Redesigning a nanobody against a nuclear transport factor 2 family protein

The target, from Sphaerisporangium: MDVIERYFQVAQRQDHEGVAACFSEDGVVVDEGRAYRGRPEIQGWREATAGTWTYTVTVLDTEHLGGQEYKAHTLVRGDFPGGEVKLTFRFTLRDGLIARLHIGEQP

The starting nanobody: QVQLVESGGGLVQAGGSLRLSCAASGIIIDGLILAWYRQDPGKQRALVARISAGGSTYYDDSVKGRFTISRDNAKNTVHLQMNSLKPEDTAVYYCNAGRVIAQESYWGQGTQVTVSS

Backbone model:
Amino acid sequence: MDVIERYFQVAQRQDHEGVAACFSEDGVVVDEGRAYRGRPEIQGWREATAGTWTYTVTVLDTEHLGGQEYKAHTLVRGDFPGGEVKLTFRFTLRDGLIARLHIGEQP
Amino acid sequence: QVQLVESGGGLVQAGGSLRLSCAASGIIIDGLILAWYRQDPGKQRALVARISAGGSTYYDDSVKGRFTISRDNAKNTVHLQMNSLKPEDTAVYYCNAGRVIAQESYWGQGTQVTVSS
Repeated sequence: MDVIERYFQVAQRQDHEGVAACFSEDGVVVDEGRAYRGRPEIQGWREATAGTWTYTVTVLDTEHLGGQEYKAHTLVRGDFPGGEVKLTFRFTLRDGLIARLHIGEQP
Repeated sequence: QVQLVESGGGLVQAGGSLRLSCAASGIIIDGLILAWYRQDPGKQRALVARISAGGSTYYDDSVKGRFTISRDNAKNTVHLQMNSLKPEDTAVYYCNAGRVIAQESYWGQGTQVTVSS
């Protein structure tokens, strides 16, 4: 199982430590305009409880962009405003781990 | 400390227009999902309009064609242009901003819109 598949699996079951472990030690997440650097901040990103909504992420397809870069096109559904949104997860891999993840609405 | 501050509410005659504004401080709205909700007495807040980080919009059927949500990331504001107002549009309107994946959600204090017949 590649690390991208593992990321979605552990994220879906809310295994926050497992999410952080998918990243390199100096890994970076940029999520909807906010950056989280290193495993402790990435784990905290997944442990955030400010909102009251829940959601599921469905991977619609994946695309290899060349080199160590991949996109996952996703549909996110939940009780947030509008109930659904398509998000793109762009992964940069290094040594079998995620070095950078960018989440947003880019094609 | 995150604050969302609504303005632009008030009293207007049916058929008139209002422009609601929501100014954010302590958070950068670029990358956030932004929404306007309304609340009638004794009811839960109901979604009126939403604009995603990428600009995709959603409108409740009762306001489609009359209301327009927009965002100004440079000024850190979200707006609701309310045209062709009807008495049934009378409510307290709330600004909401959040991040979907991080499950963040922030609310404004609300602004009263009253449409007289």

The site combines target aromatics (Trp45, Trp53, Tyr55), aliphatic strand residues (Leu87, Ile103), a loop carrying Phe80 and Pro81, and the charged Asp31, Glu32, Arg34 and Glu105. The nanobody approaches through its three binding loops, CDR1 to CDR3, and part of its framework. Numbering is sequential along each chain and follows no antibody scheme.

All structures and binding effects described here are computed, and none is measured. Each trial makes replacements in the best nanobody so far, called the parent sequence.

1. What happens on changing alanine 102 to phenylalanine and glutamate 104 to threonine, both in CDR3? Prediction: The calculation strongly disfavors the pair, and the parent sequence stays. Binder Ala102 sits at the edge of contact with target Trp45 and Ala48, while binder Glu104 forms a salt bridge with target Arg34. The variant cannot be placed reliably on the target. Crowding by the ring, loss of the charge pair, or both could be responsible.

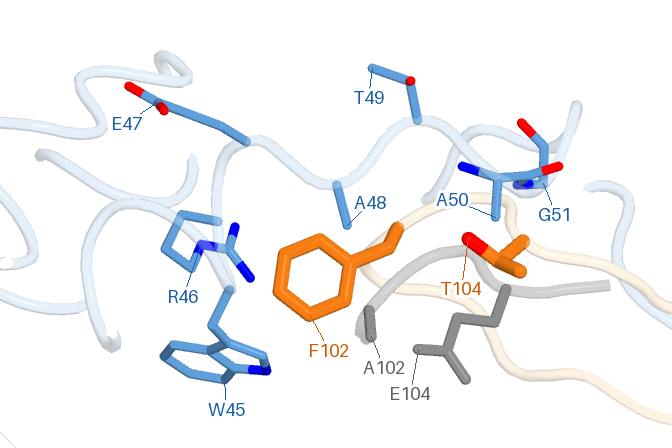
Alanine 102 to phenylalanine and glutamate 104 to threonine, overlaid on the earlier pose, with old side chains gray, new ones orange, and target residues including Trp45 and Thr49 blue. Dashes in these pictures mark polar contacts in a single prediction; the description keeps to bonds found in a majority of the models.

2. How does changing glutamine 103 to arginine in CDR3 affect the design? Prediction: Predicted binding is stronger, and Arg103 joins the parent sequence. Glutamine lies against target Trp53 and Tyr55 and hydrogen-bonds to the Trp53 backbone. Arginine gives up that bond in this model but keeps the aromatic contacts and reaches target Gly51, while binder Ile101 picks up target Phe89. A long side chain with a flat, cationic tip may suit this aromatic surface.

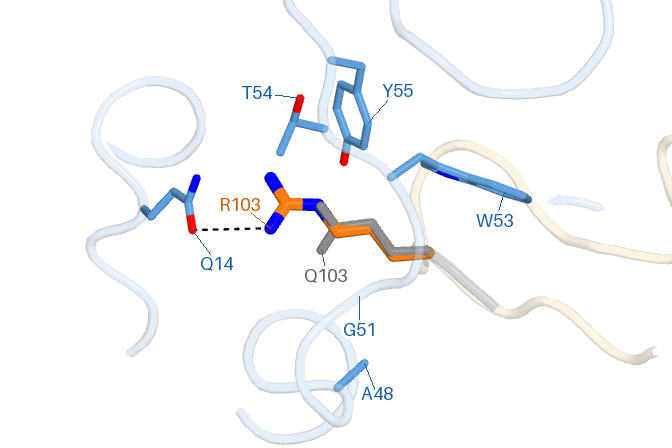
Glutamine 103 to arginine, with target Gly51, Trp53 and Tyr55.

3. What follows from changing glycine 54 to serine in CDR2? Prediction: Predicted binding is essentially unchanged, so the parent sequence keeps glycine. Serine preserves the backbone hydrogen bond to target Glu105 and adds a side-chain bond and packing there. Binder Ala102 also gains a backbone bond to target Thr49. The new bonds may only repay the cost of displacing water.

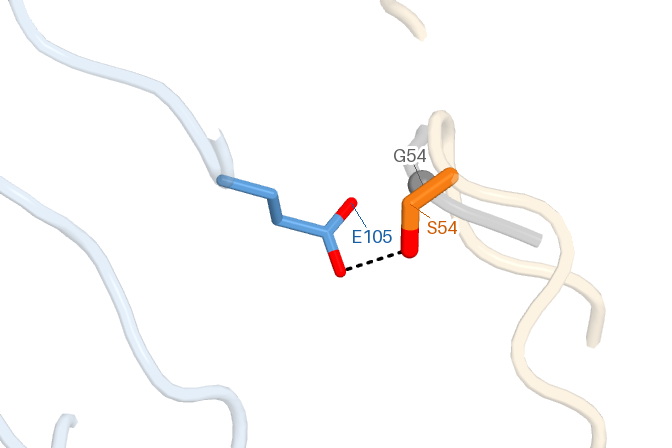
Glycine 54 to serine, with target Glu105.

4. What about alanine 35 to leucine in CDR1? Prediction: The variant is predicted to bind more weakly and is set aside. Either side chain touches target Pro81, but with leucine present, binder Ile33, Leu47 and Arg50 all lose that proline. New hydrogen bonds to the backbone of target Gly82 and Glu84 do not compensate. The extra bulk seems to displace its neighbors from a shared contact.

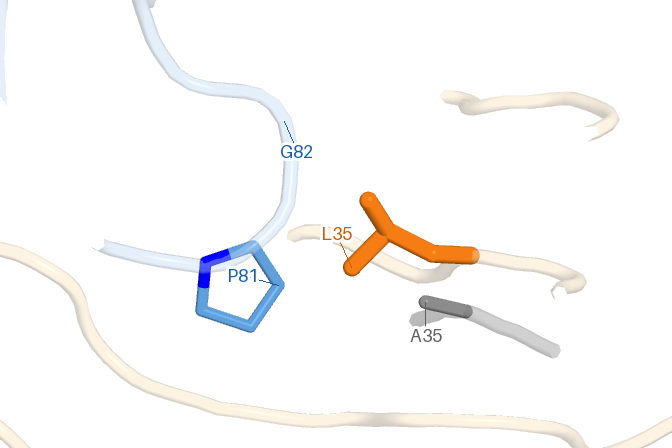
Alanine 35 to leucine, with target Pro81 and Gly82.

5. What if glycine 54 to serine is combined with isoleucine 101 to leucine in CDR3? Prediction: Predicted binding is much weaker, and neither replacement is kept. Leucine stays among target Trp45, Tyr55 and Leu87 but loses Asp31 and Val76. The binder's backbone bonds to target Asp31 and Glu32 disappear, and Ser54 now only grazes target Glu105. Serine alone is neutral in this parent sequence, so suspicion falls on leucine, whose different branching may shift the loop.

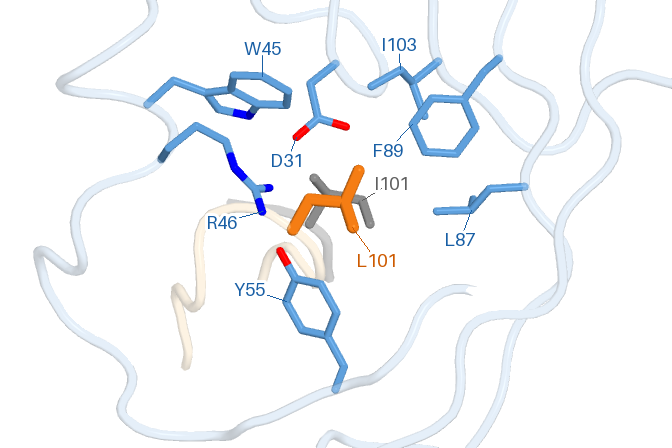
Isoleucine 101 to leucine, with target Asp31, Trp45, Tyr55 and Leu87.

6. How does glycine 54 to glutamate fare? Prediction: It is heavily disfavored by the calculation, and glycine remains. The backbone bond to target Glu105 gives way to contact with target Gln106. Farther off, binder Ile33 loses target Pro81 and binder Ile101 loses target Val76. Repulsion between the new carboxylate and Glu105 plausibly moves the whole nanobody.

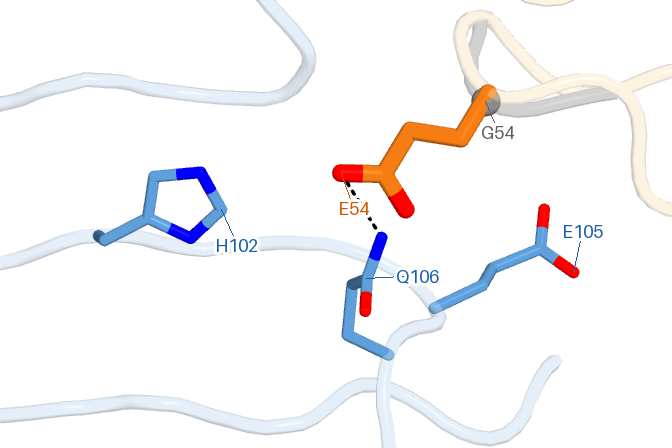
Glycine 54 to glutamate, with the old binder overlaid on the new pose beside target Glu105 and Gln106.

7. What comes of changing isoleucine 33 to leucine in CDR1? Prediction: This design is predicted to bind more tightly and becomes the parent sequence. Both isomers rest on target Pro81. With leucine, binder Arg50 gains a hydrogen bond to the backbone of target Glu84, and binder Arg103 meets target Ala48. The local contact does not explain the gain, though the new shape may let the surfaces settle together.

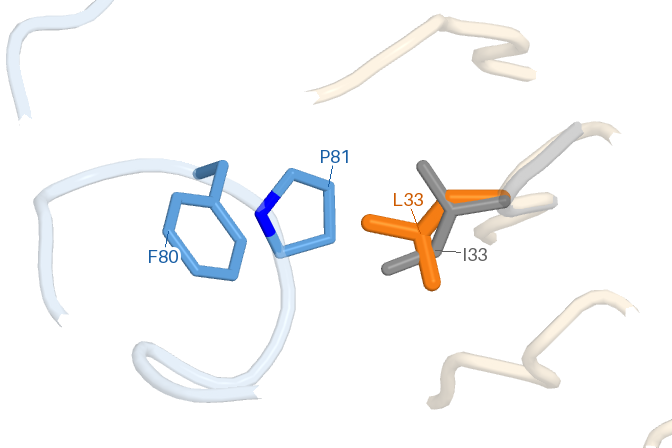
Isoleucine 33 to leucine, with target Phe80 and Pro81.

8. And leucine 33 to glutamine? Prediction: Predicted binding is weaker, so leucine stays. Glutamine only brushes target Pro81, and binder Arg103 loses its contact with target Ala48 and its backbone bond to target Thr52. A polar amide is probably a poorer partner for the proline ring than either hydrocarbon side chain.

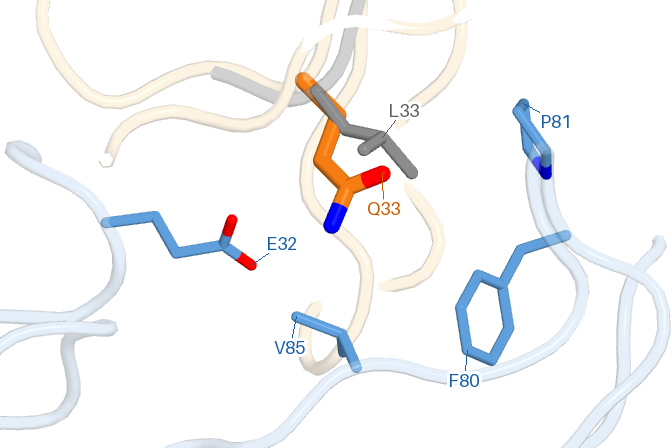
Leucine 33 to glutamine, with target Glu32, Pro81 and Val85.

9. What is the effect of isoleucine 101 to proline? Prediction: The calculation disfavors it by a wide margin, and the parent sequence stands. Isoleucine nestles among target Trp45, Tyr55, Val76, Leu87, Phe89 and Ile103, with backbone bonds to target Arg46 and Tyr55. No dependable arrangement emerges for the variant. Proline is shorter, lacks a backbone NH and restricts the loop, any of which could spoil that fit.

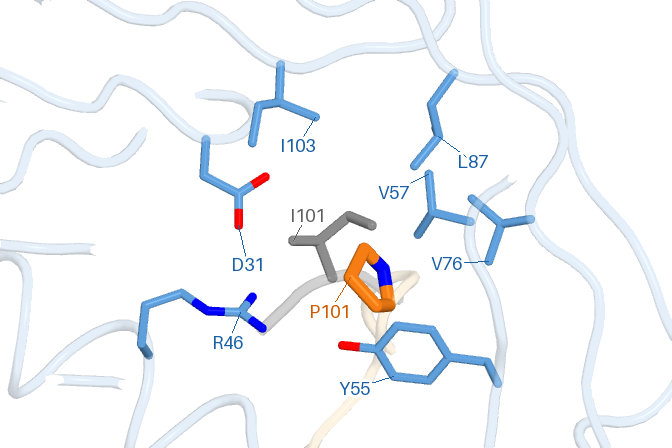
Isoleucine 101 to proline, with target Arg46, Tyr55, Val76 and Leu87.

10. What happens when glycine 54 to serine accompanies glycine 98 to valine in CDR3? Prediction: The pair is favored by the calculation, and both replacements carry forward. Gly98 hardly reaches target Trp53, whereas valine lies against both Trp53 and Pro81 of the target. Serine again adds a hydrogen bond to target Glu105, while contacts with target Arg46 and Ala48 are lost. Given serine's earlier neutrality, valine filling a nonpolar gap is the likelier cause, but it is not tested alone.

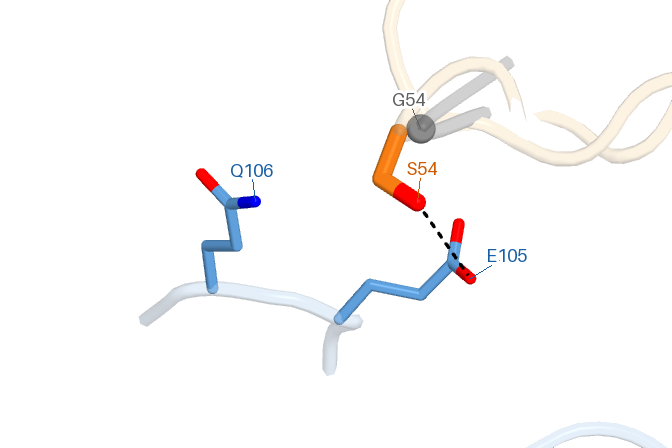
Glycine 54 to serine, with target Glu105 and Gln106.

11. How does the design respond to glycine 31 to histidine in CDR1? Prediction: Predicted binding is stronger, and His31 enters the parent sequence. Glycine makes only glancing contact with target Glu32, while the histidine ring rests against target Glu32 and Gly33. The benefit probably comes from covering surface that glycine leaves open.

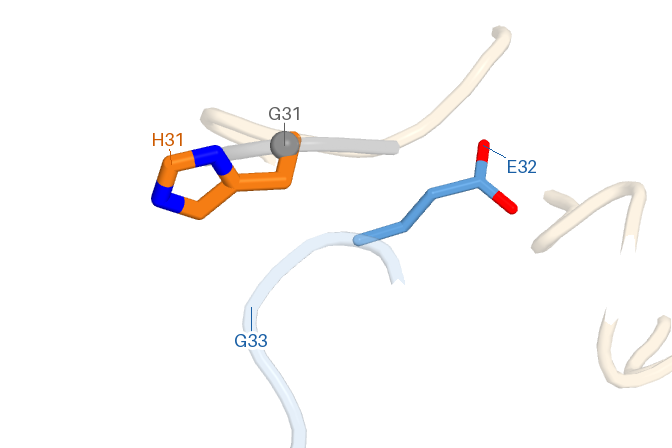
Glycine 31 to histidine, with target Glu32 and Gly33.

12. What does isoleucine 101 to glutamate do? Prediction: The variant is predicted to bind far more weakly and is dropped. Its position on the target is too uncertain to give new contacts. Isoleucine's target partners are mostly nonpolar and also include Asp31, so glutamate would presumably have to bury its charge near another acid.

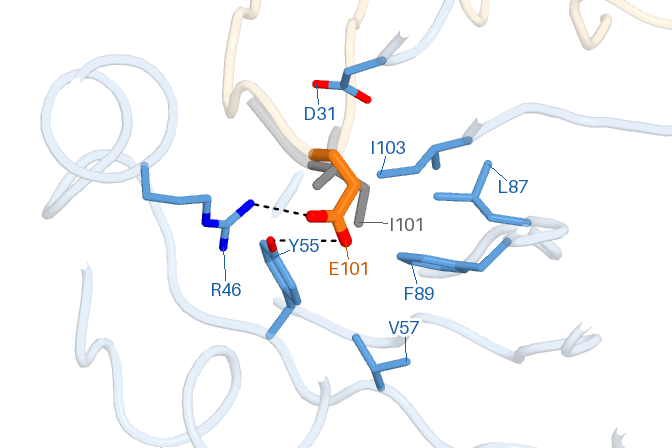
Isoleucine 101 to glutamate, with target Asp31, Tyr55, Leu87 and Ile103.

13. What about arginine 99 to serine in CDR3? Prediction: The calculation strongly disfavors it, and arginine is retained. Arg99 hydrogen-bonds to the backbone of target Glu32 and lies along target Glu32 and Arg34, despite sharing the latter's positive charge. The serine variant yields no trustworthy complex. Arginine's reach and packing appear to outweigh any repulsion.

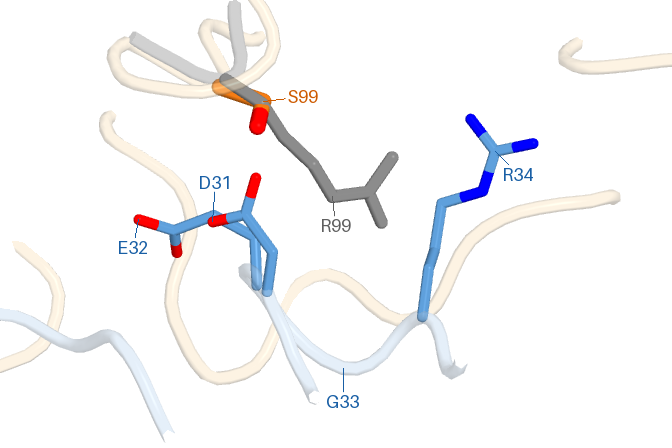
Arginine 99 to serine, with target Glu32 and Arg34.

14. What follows from valine 98 to aspartate? Prediction: Predicted binding is much weaker, so valine stays. Aspartate touches target Trp53 and Pro81 just as valine does, so the contacts alone do not explain the drop. A likely cost is stripping water from a carboxylate between nonpolar rings.

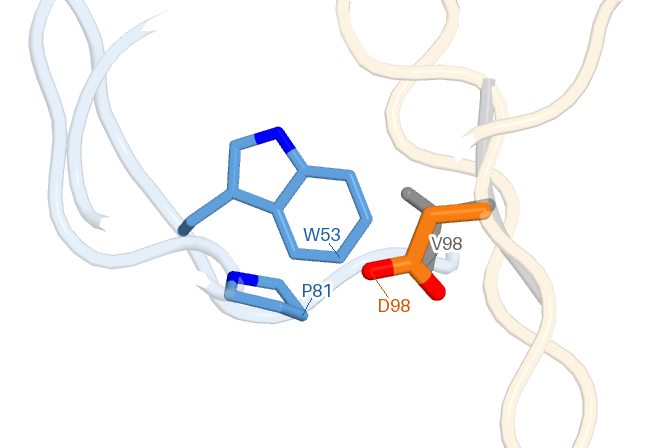
Valine 98 to aspartate, with target Trp53 and Pro81.

15. How do valine 98 to methionine and arginine 103 to glutamine fare together? Prediction: The pair is sharply disfavored by the calculation and discarded. Methionine adds target Phe80 to valine's contacts, but binder Leu33 loses target Phe80 and Pro81, and binder Ala35 also leaves that proline. Glutamine keeps the aromatic contacts without arginine's hydrogen bonds to target Thr52 and Trp53. Crowding at 98 and undoing trial 2 may both contribute.

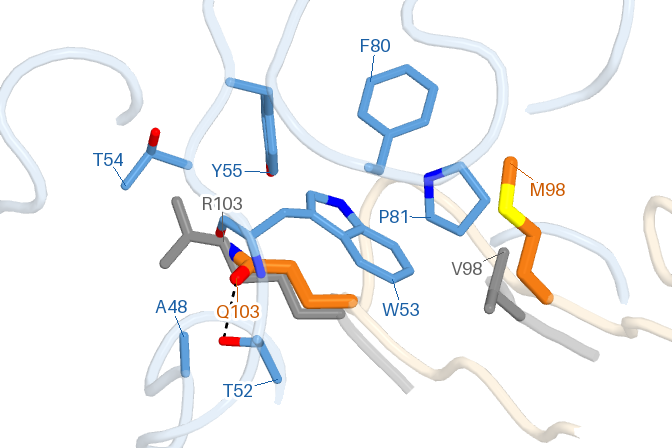
Valine 98 to methionine and arginine 103 to glutamine, with target Trp53, Tyr55, Phe80 and Pro81.

16. What is the effect of histidine 31 to glutamine? Prediction: The calculation rates the two about equally, and the parent sequence keeps histidine. Glutamine covers the same target residues, Glu32 and Gly33, suggesting that reaching this surface matters more than having a ring.

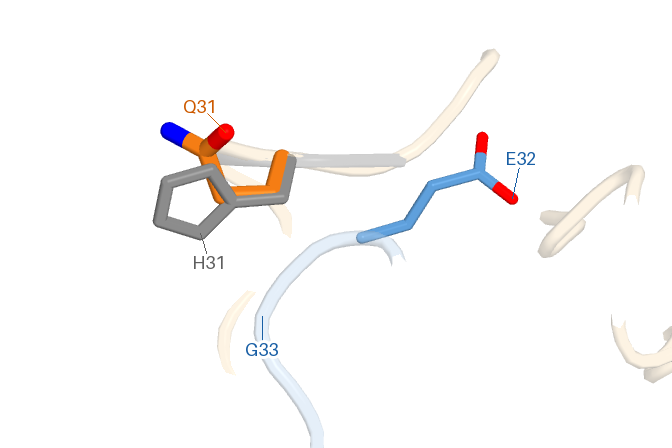
Histidine 31 to glutamine, with target Glu32 and Gly33.

17. What comes of alanine 102 to isoleucine? Prediction: The variant is predicted to bind much more weakly, and alanine remains. Isoleucine gains packing against target Trp45 but forfeits alanine's backbone bonds to target Asp31 and Thr49. Binder Arg103 reaches target Gly51, yet binder Ile101 loses target Val76 and Ile103. Bulk here seems to lever the loop out of place, which would also fit trial 1.

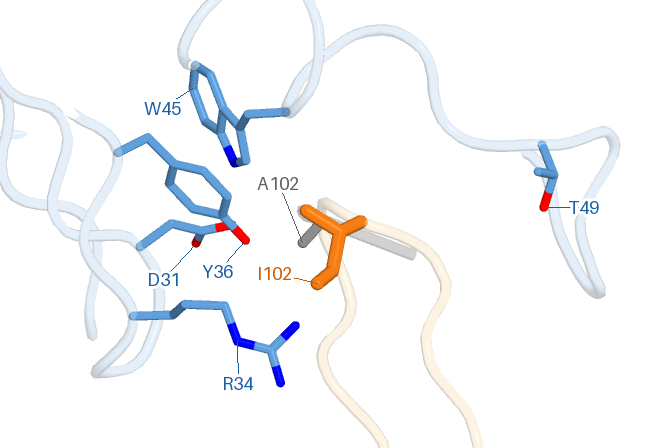
Alanine 102 to isoleucine, with target Asp31, Trp45 and Thr49.

The best design overall carries glycine 31 to histidine, isoleucine 33 to leucine, glycine 54 to serine, glycine 98 to valine and glutamine 103 to arginine. Its predicted binding is far stronger than that of the starting nanobody, and its interface is modelled with confidence.

Its sequence: QVQLVESGGGLVQAGGSLRLSCAASGIIIDHLLLAWYRQDPGKQRALVARISASGSTYYDDSVKGRFTISRDNAKNTVHLQMNSLKPEDTAVYYCNAVRVIARESYWGQGTQVTVSS

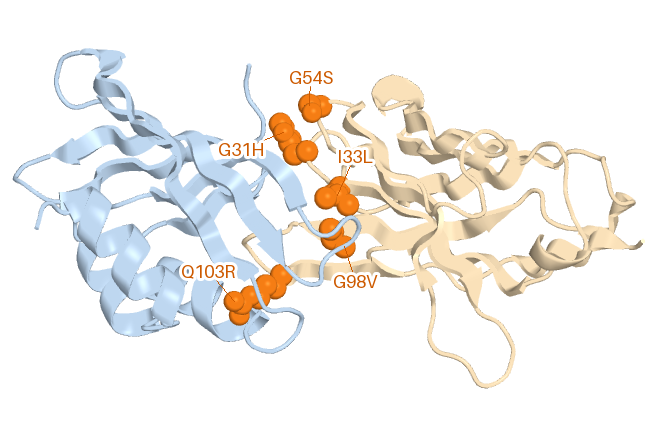
The final complex, with the target pale blue, the binder pale orange, and side chains that differ from the start as orange spheres.

What does this target want from a binder? The predictions favor a closely fitted CDR3, with Ile101 in the target's hydrophobic cluster, a small Ala102 beside it, and backbone hydrogen bonds running from Val100 through Arg103. They favor arginine at 99, against target Glu32, and at 103, against target Trp53 and Tyr55. Binder Glu104 pairs with target Arg34, though its own contribution is not isolated.

Around target Pro81, the predictions favor nonpolar binder residues sized to share the surface: Leu33, Ala35 and Val98, alongside framework Tyr37 and Leu47. Binder position 31 accepts histidine or glutamine, and position 54 accepts glycine or serine as CDR2 hydrogen-bonds to target Glu105. The calculation argues against acidic residues at binder positions 54, 98 and 101, extra bulk at 35 or 102, a polar amide at 33, shortening Arg99, and even modest reshaping of Ile101.